# Varying a nanobody against Ribonuclease P protein component 1

The surface covered by this nanobody consisted mostly of β-strands, where exposed hydrophobic side chains lay among charged residues and neighbouring loops. It belonged to the target, Ribonuclease P protein component 1 from Thermococcus sibiricus. All structures and binding changes described here were computed, not measured.

Target sequence: MWRNSQKWKNRASRRPQRKGEALIDKLWIFRGLDRGRMTKKTLLMHELIGLKVKVVKSSHPGLIGIEGYVIDETKNTLTILGTKVWAIPKIVAEFEFEVGDKKIRIKGEELVGRPEMRLKKR

Starting nanobody sequence: EVQLVESGGGLVQPGGSLTLSCAASGFDSPDFVMAWYRQAPGKKRELVAGVFSGGTTFYMDSVKGRFTISRDNAKNSVYLQMNSLRAEDTAVYYCAAVSASNRSEIYWGQGTLVTVSS

The two are predicted to dock like this:
């Protein structure tokens, strides 16, 4: 079984984690200039893993009020760890993220894709 | 085969401190989120704090500044340092592990009781 952990070590040498600390660093470096306002556009350019999140609107009423922390993200889904684990299709919900002291609402359809794809939009 | 073993629970006075420990075994990969949940009598289980394999942490609002989660990847262990304890922190504390790469299942420990008694 230790042989499987060797495969991990090879993969882990790339990017061991996605975190809110990295998001904040990227926002700081990317703007360079004073950006006193966190915006939806700024958040769309970065990975969401580690951020506190709440579902504030959804076509599926049972999803409204789900809150927790993003633990995974795919092209089409956001996985939230709270009282349970929820894998939520991005297109069915609007999310509210907490970044620092700010709360930013984003329709999930705008989050479709990985951060690098969202960064390529113009 | 996944096992989570908690320890460190007990009786403590308000304002006191306690350290909870959890050892994980039986995972094929170190890439999992470790977390602490708690359940007070008559209440639903709630997420207290978590830590990613790379060390990034998160906390529920009511424990920020009082609780610190940390992780030793070599031992596959997670720790919860609880300071400035209050009566409302009384609960059974559960260690939990979540693999983001494998159906997002939550693996649970058996729990350890923390009683903050005035």
């Amino acid at each position: 079984m230790w042989r499987n952990s060797q495969k991990w070590k090879n993969r882990a040498s790339r990017r061991p984690q996605r975190k809110g600390e990295a998001l904040i660093d990227k926002l700081w470096i990317f703007r360079g200039l004073d950006r006193g306002r966190m915006t939806k556009k700024t958040l769309l350019m970065h990975e969401l893993i580690g951020l506190k999140v709440k579902v504030v609107k959804s076509s599926h009423p049972g999803l409204i009020g789900i809150e927790g922390y993003v633990i995974d993200e795919t092209k089409n889904t956001l996985t939230i760890l709270g009282t349970k684990v929820w894998a939520i299709p991005k297109i069915v919900a609007e999310f509210e993220f907490e970044v620092g002291d700010k709360k930013i609402r984003i329709k999930g359809e705008e989050l479709v894709g990985r951060p690098e794809m969202r960064l390529k939009k113009r | 085969e996944v096992q989570l073993v908690e320890s460190g629970g007990g009786l403590v006075q308000p304002g006191g401190s306690l350290t909870l420990s959890c050892a994980a075994s039986g995972f094929d990969s170190p890439d999992f989120v470790m977390a602490w949940y708690r359940q007070a009598p008559g209440k639903k289980r709630e997420l207290v704090a978590g830590v990613f394999s790379g060390g990034t942490t998160f906390y529920m609002d009511s424990v920020k500044g009082r609780f610190t989660i940390s992780r030793d990847n070599a031992k596959n262990s997670v720790y919860l340092q609880m300071n400035s304890l209050r009566a409302e922190d009384t609960a059974v504390y559960y260690c939990a592990a979540v693999s983001a790469s494998n159906r997002s299942e939550i693996y649970w420990g058996q729990g350890t009781l923390v009683t903050v008694s005035s």

Residues are numbered sequentially along each chain, not by an antibody scheme.

In the starting model, the binder used both its framework and its three variable loops, the CDRs. From the framework, Leu47 rested on target Tyr69 and Leu81, Tyr37 hydrogen-bonded to the backbone of target Gly82, and Asp61 formed a salt bridge with target Lys52. Val33 in CDR1 met target Ile71. In CDR2, Phe52 covered target Ile49, Gly50 and Ile71, while Phe58 and the backbone of Tyr59 engaged target Tyr69. In CDR3, Val98 and Ile106 lay against target Leu81 and Val85, with Ile106 also reaching target Lys84.

Each trial was compared with the best design up to that point, called the parent. All mutations were in the binder.

## Trial 1: D28S

According to the prediction, D28S made the binder no better or worse at holding the target. Asp28 in CDR1 had no stable partner, and the smaller, uncharged serine only grazed target Gln6 and Trp8. The binder shifted, bringing Phe52 against target Gly20 and Ala100 against target Ile71, but these additions brought no clear benefit. The parent was kept.

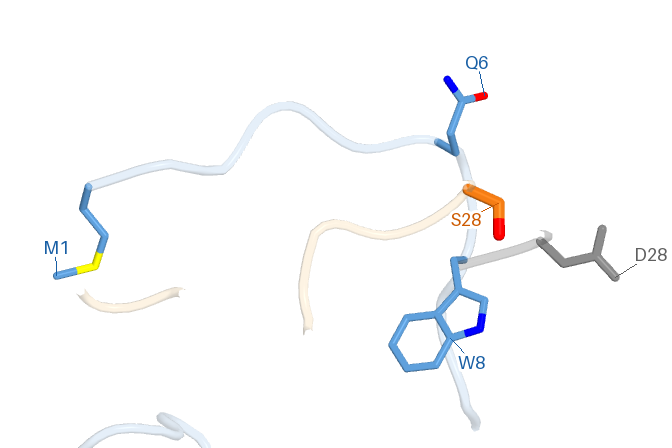
D28S is shown with the old side chain in gray, the new one in orange, and target Met1, Gln6 and Trp8 in blue. Dashes in these pictures mark polar contacts in a single prediction; some don't hold up in repeat predictions, and the text doesn't count them.

## Trial 2: S29W

With S29W in place, the variant roughly matched the parent in predicted binding. Neither serine nor tryptophan made a lasting contact from this CDR1 position, so the large ring apparently had nothing to bury itself against.

The binder moved, and its Asp28 and Asp31 formed salt bridges with target Arg15 while Val2 met target Met1. In exchange, Val33 left target Ile71 and Val98 left target Val85. Gains and losses may have cancelled, and the mutation was dropped.

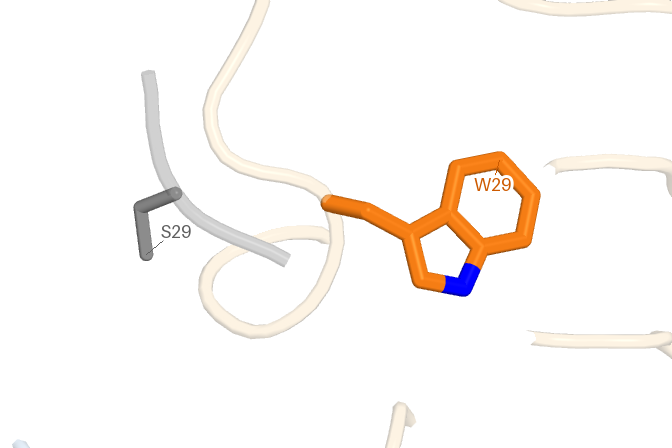
S29W is shown with the old binder overlaid on the new pose and no target residue near enough to draw.

## Trial 3: S29Q+P30F+I106A

Following S29Q+P30F+I106A, the binder was expected to bind the target far less tightly. The variant could not be placed reliably on the target, leaving its contacts unknown.

In the parent, Ser29 and Pro30 had no steady partners, whereas Ile106 lay on target Leu81, Lys84 and Val85. Shortening it to alanine plausibly removed useful hydrophobic packing, although replacing the rigid proline could also have disturbed CDR1. No mutation could be blamed individually, and all were discarded.

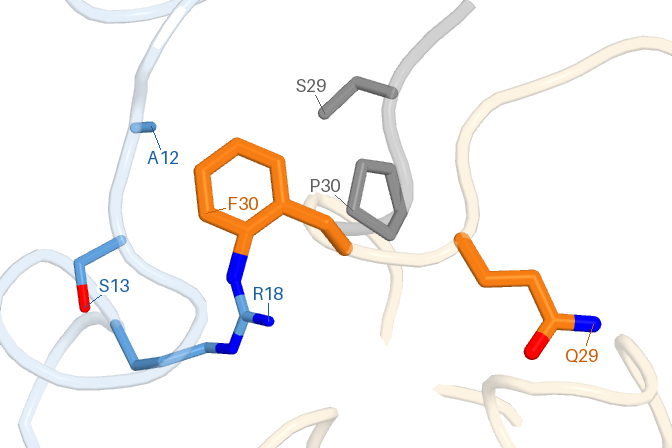
S29Q+P30F is shown near target Ala12, Ser13 and Arg18, with the old binder overlaid on the new pose.

## Trial 4: A100H

The A100H variant was predicted to bind about as well as the parent. Ala100 in CDR3 had no consistent contact, while histidine hydrogen-bonded to target Arg15 and pressed against it, Ile71 and Asp72. As the binder shifted, its CDR1 gained backbone hydrogen bonds to target Arg11 and a salt bridge to target Arg15, and Val98 lost target Val85.

A longer contact list thus brought no advantage, perhaps because new polar interactions must repay the cost of displacing water. Alanine stayed.

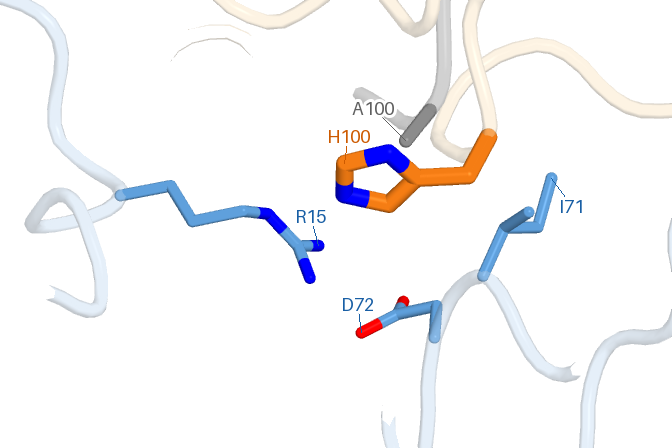
A100H is shown with target Arg15, Ile71 and Asp72.

## Trial 5: S104V

Modelled binding after S104V was on par with that of the parent. Ser104 in CDR3 had only brushed target Val85, whereas valine settled against both Thr79 and Val85, whose methyl groups suit a nonpolar neighbour.

The accompanying shift added binder contacts with target Gly20 and Leu23. However, it separated Val98 from target Val85 and Ile106 from target Lys84, and put binder Lys64 near the similarly charged target Lys52. These costs may have offset the new packing, and the parent remained.

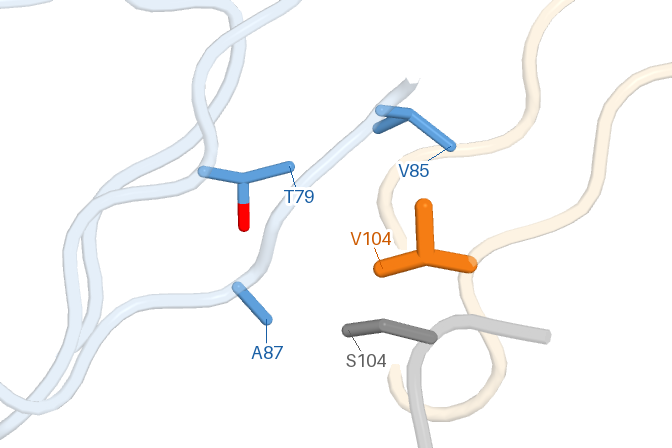
S104V is shown with target Thr79, Val85 and Ala87.

## Trial 6: N102D+S104P+E105K

The binder with N102D+S104P+E105K outbound the parent in the prediction. Where serine had scarcely reached target Val85, Pro104 lay across Thr79, Val85 and Ala87. The other positions, previously without stable contacts, remained marginal: Asp102 skimmed target Ala87 and Lys105 skimmed target Val85. A shift also brought Ala100 onto target Ile71.

Proline offers a compact nonpolar ring and restricts the backbone, either of which could suit this patch of small side chains. This trial alone could not divide the credit, and all three mutations were carried forward.

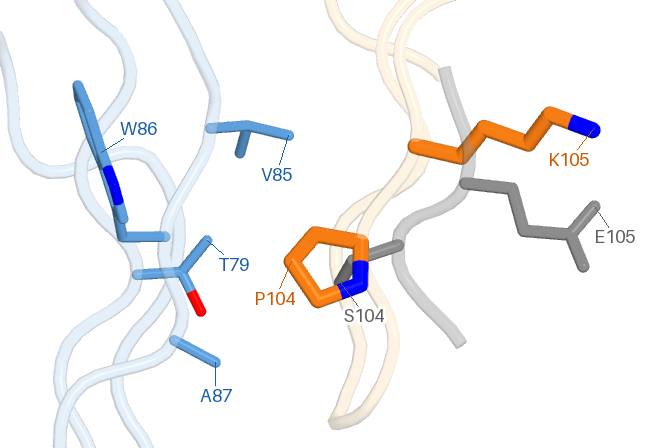
S104P+E105K is shown with target Thr79, Val85, Trp86 and Ala87.

## Trial 7: D31I+A100L+P104S

According to the prediction, D31I+A100L+P104S made the binder worse at holding the target. Ile31, like the aspartate before it, found no steady partner. Position 100 moved from target Ile71 and Asp72 to Glu21 and Ala22, and Ser104 retained only a faint touch on target Val85.

The repositioned binder gained CDR1 contacts, but Val33 lost target Ile71, Leu47 lost target Tyr69, and Phe52 lost target Ile49. Removing the proline may have loosened its seating on the strands, though the simultaneous mutations obscured the cause. None was kept.

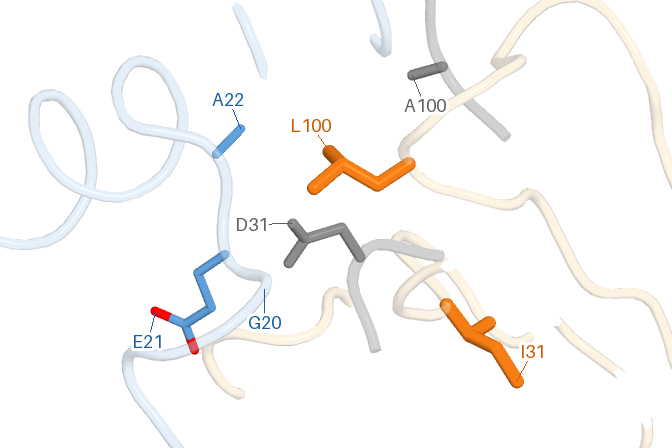
D31I+A100L is shown with target Gly20, Glu21 and Ala22, with the old binder overlaid on the new pose.

## Trial 8: S101R

Once S101R was introduced, the variant was computed to be about the parent's equal as a binder. Ser101 in CDR3 had lightly touched target Asp72, Thr79 and Ala87. The longer arginine instead leaned on target Pro16 without forming a salt bridge. Binder Asp31 gained contacts with target Pro16 and Gln17, and Tyr37 with target Gly82. These extra contacts did not explain the unchanged result, and serine was retained.

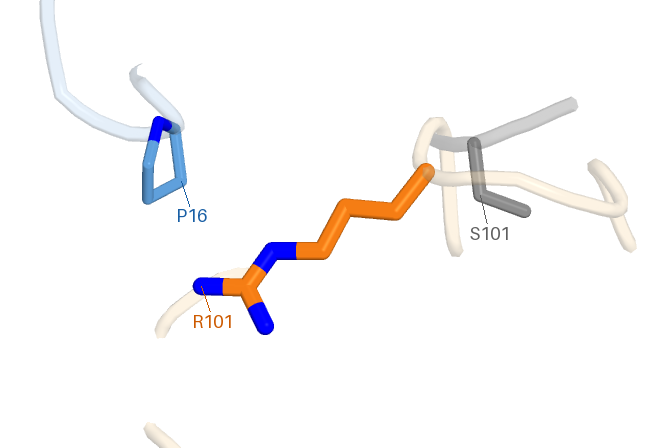
S101R is shown beside target Pro16, with the old binder overlaid on the new pose.

## Trial 9: A100L

Following A100L, the binder was predicted to bind the target more tightly. Alanine had contacted target Ile71 and Asp72, while leucine rested on Ile71, and binder Phe58 gained a contact with target Gly50. A larger aliphatic side chain may have covered the hydrophobic isoleucine more fully in this parent.

A100L was carried forward. Its presence in the losing combination of trial 7 illustrated how a useful mutation can be hidden by its companions.

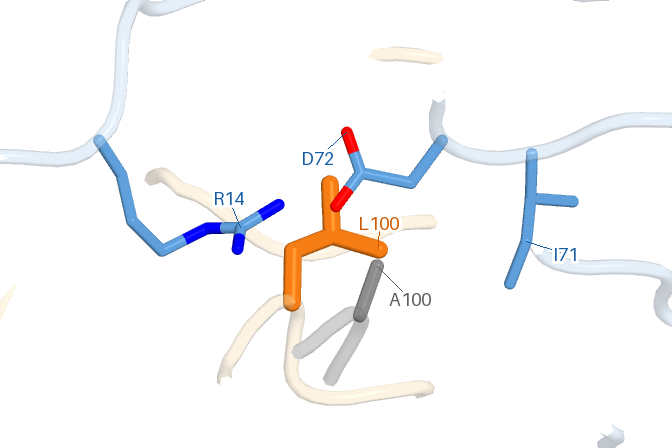
A100L is shown with target Arg14, Ile71 and Asp72, with the old binder overlaid on the new pose.

## Trial 10: F52T

According to the prediction, the F52T variant bound slightly better than the parent. Phe52 had covered target Ile49, Gly50 and Ile71, whereas threonine only just reached the two isoleucines. The binder shifted, losing a hydrogen bond from Thr56 to target Asp25 and the contact between Phe58 and target Gly50.

The contacts did not account for this small gain, though a less bulky residue might have eased the fit of CDR2. The variant became the parent.

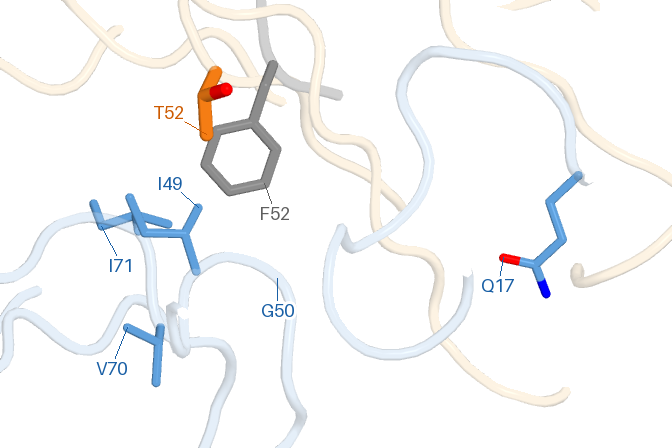
F52T is shown with target Gln17, Ile49, Gly50, Val70 and Ile71.

## Trial 11: S53R

Computed binding after S53R was level with that of the parent. Ser53 in CDR2 had no regular partner, and arginine formed a salt bridge with target Asp72. Binder Thr52 settled onto target Ile49 and Ile71, while Pro104 lost target Thr79. Salt bridges near solvent often yield little net energy, which may have been the case here. The mutation was not adopted.

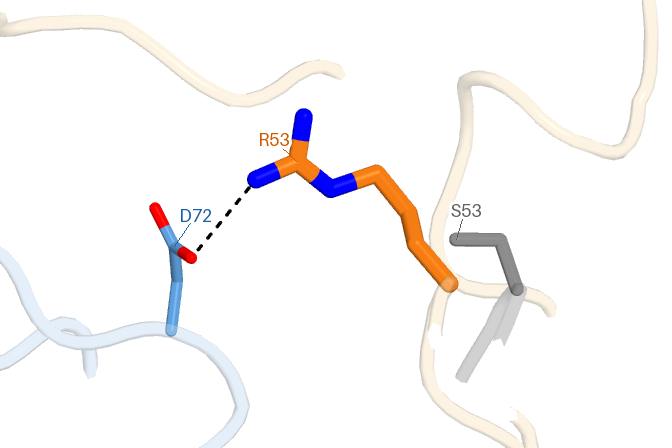
S53R is shown with target Asp72.

## Trial 12: D28T

The binder with D28T matched the parent in predicted binding. Neither residue held a contact with the target. As with serine in trial 1, removing the charge at this CDR1 position seemed to matter little, and Asp28 stayed.

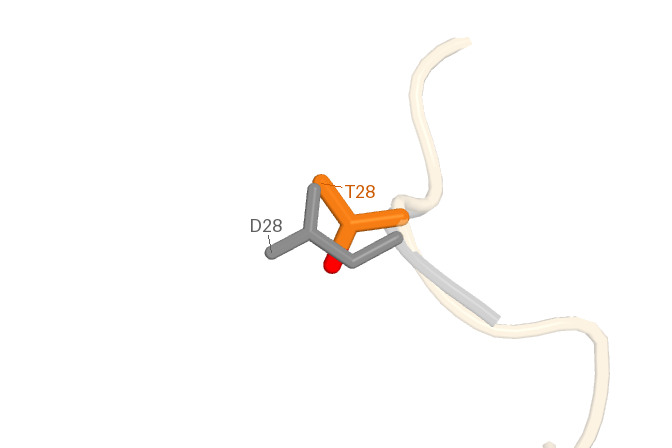
D28T is shown with no target residue close enough to draw.

## Trial 13: P104S

P104S was predicted to make the binder worse at holding the target. Proline's packing against target Thr79, Val85 and Ala87 gave way to a glancing contact with Val85. Binder Val98 also lost target Leu81 and Val85, and Leu100 lost target Ile71. New hydrogen bonds to target Trp2 and Asn4 and added packing at Gly82 did not compensate.

This single reversal isolated the proline's contribution, and the losses nearby suggested that it helped hold CDR3 against the strands. Pro104 was kept.

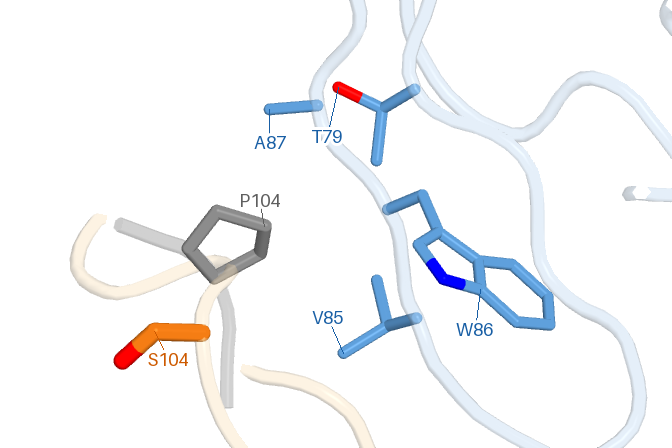
P104S is shown with target Thr79, Val85, Trp86 and Ala87.

## Trial 14: T56I+L100S+K105T

With T56I+L100S+K105T, the variant was expected to bind about as well as the parent. Ile56 in CDR2 lay on target Ile49 as threonine had, and Thr105 grazed target Val85 as lysine had. Ser100 gave up leucine's packing on target Ile71 and Asp72, keeping only a light touch on the latter. Either leucine was dispensable in this parent or the other mutations made up for it. The parent was unchanged.

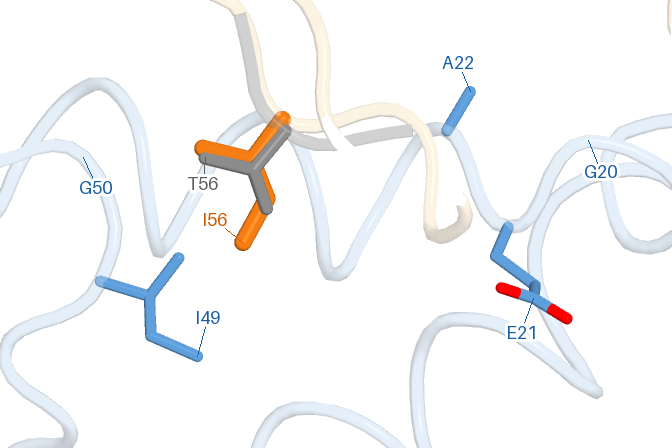
T56I is shown with target Gly20, Glu21, Ala22, Ile49 and Gly50.

## Trial 15: L100A

Following L100A, the modelled binder held the target about as tightly as the parent. Alanine kept target Asp72 but lost Ile71, and binder Pro104 lost target Thr79. Meanwhile, binder Asp31 gained a hydrogen bond to target Ser5 and a salt bridge with target Lys9.

Undoing the mutation from trial 9 therefore carried no clear cost. The new CDR1 contacts may have compensated, or F52T may have reduced the value of leucine. Leu100 remained.

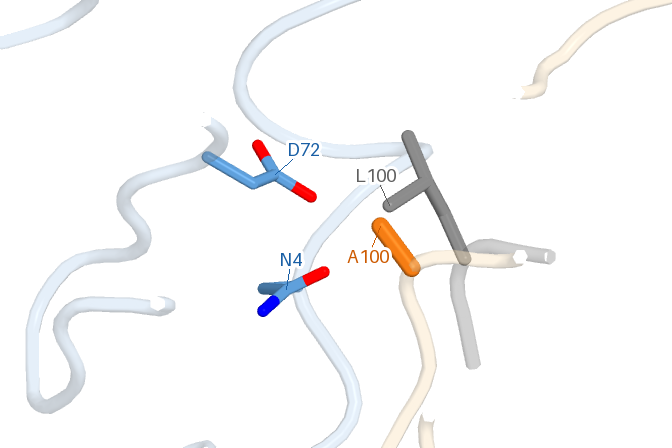
L100A is shown with target Asn4 and Asp72, with the old binder overlaid on the new pose.

## The resulting design

The best design came from trial 10 and carried F52T+A100L+N102D+S104P+E105K. It was predicted to bind far better than the starting nanobody, and its interface was modelled with confidence.

Final sequence: EVQLVESGGGLVQPGGSLTLSCAASGFDSPDFVMAWYRQAPGKKRELVAGVTSGGTTFYMDSVKGRFTISRDNAKNSVYLQMNSLRAEDTAVYYCAAVSLSDRPKIYWGQGTLVTVSS

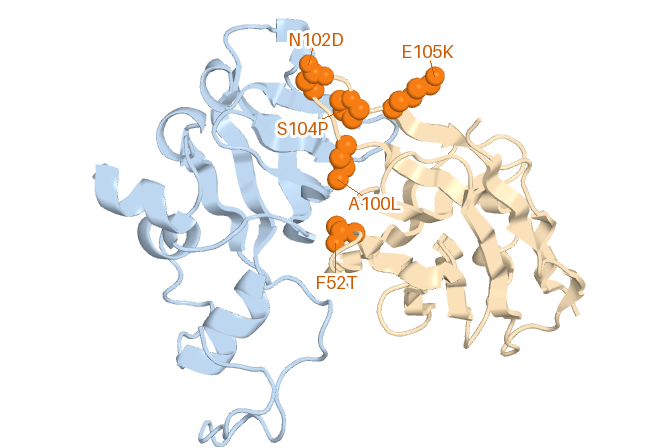
The whole final complex is shown with the target in pale blue, the binder in pale orange and the side chains that differ from the start as orange spheres.

## What this target wants from a binder

The predictions favored nonpolar coverage of target Tyr69, Ile71, Leu81 and Val85, supplied by binder Val33, Leu47, Phe58, Val98 and Ile106. Around these, binder Tyr37 and the Tyr59 backbone provided hydrogen bonds, and Asp61 paired with target Lys52 despite lying near target Glu98. These roles were read from the models, since none of those binder positions was mutated alone.

The clearest preference was for proline at binder position 104, against target Thr79, Val85 and Ala87. Serine was worse there, and valine had offered no gain over serine. Leucine at position 100 helped in one background but appeared dispensable in another, and threonine was slightly favored over phenylalanine at position 52.

The predictions argued against returning Pro104 to serine, and against trimming Ile106 while also altering positions 29 and 30. They gave no reward for single changes at positions 28 and 29, or for added salt bridges at the rim. They favored a binder whose CDR3 stayed seated on the hydrophobic face of the target's strands.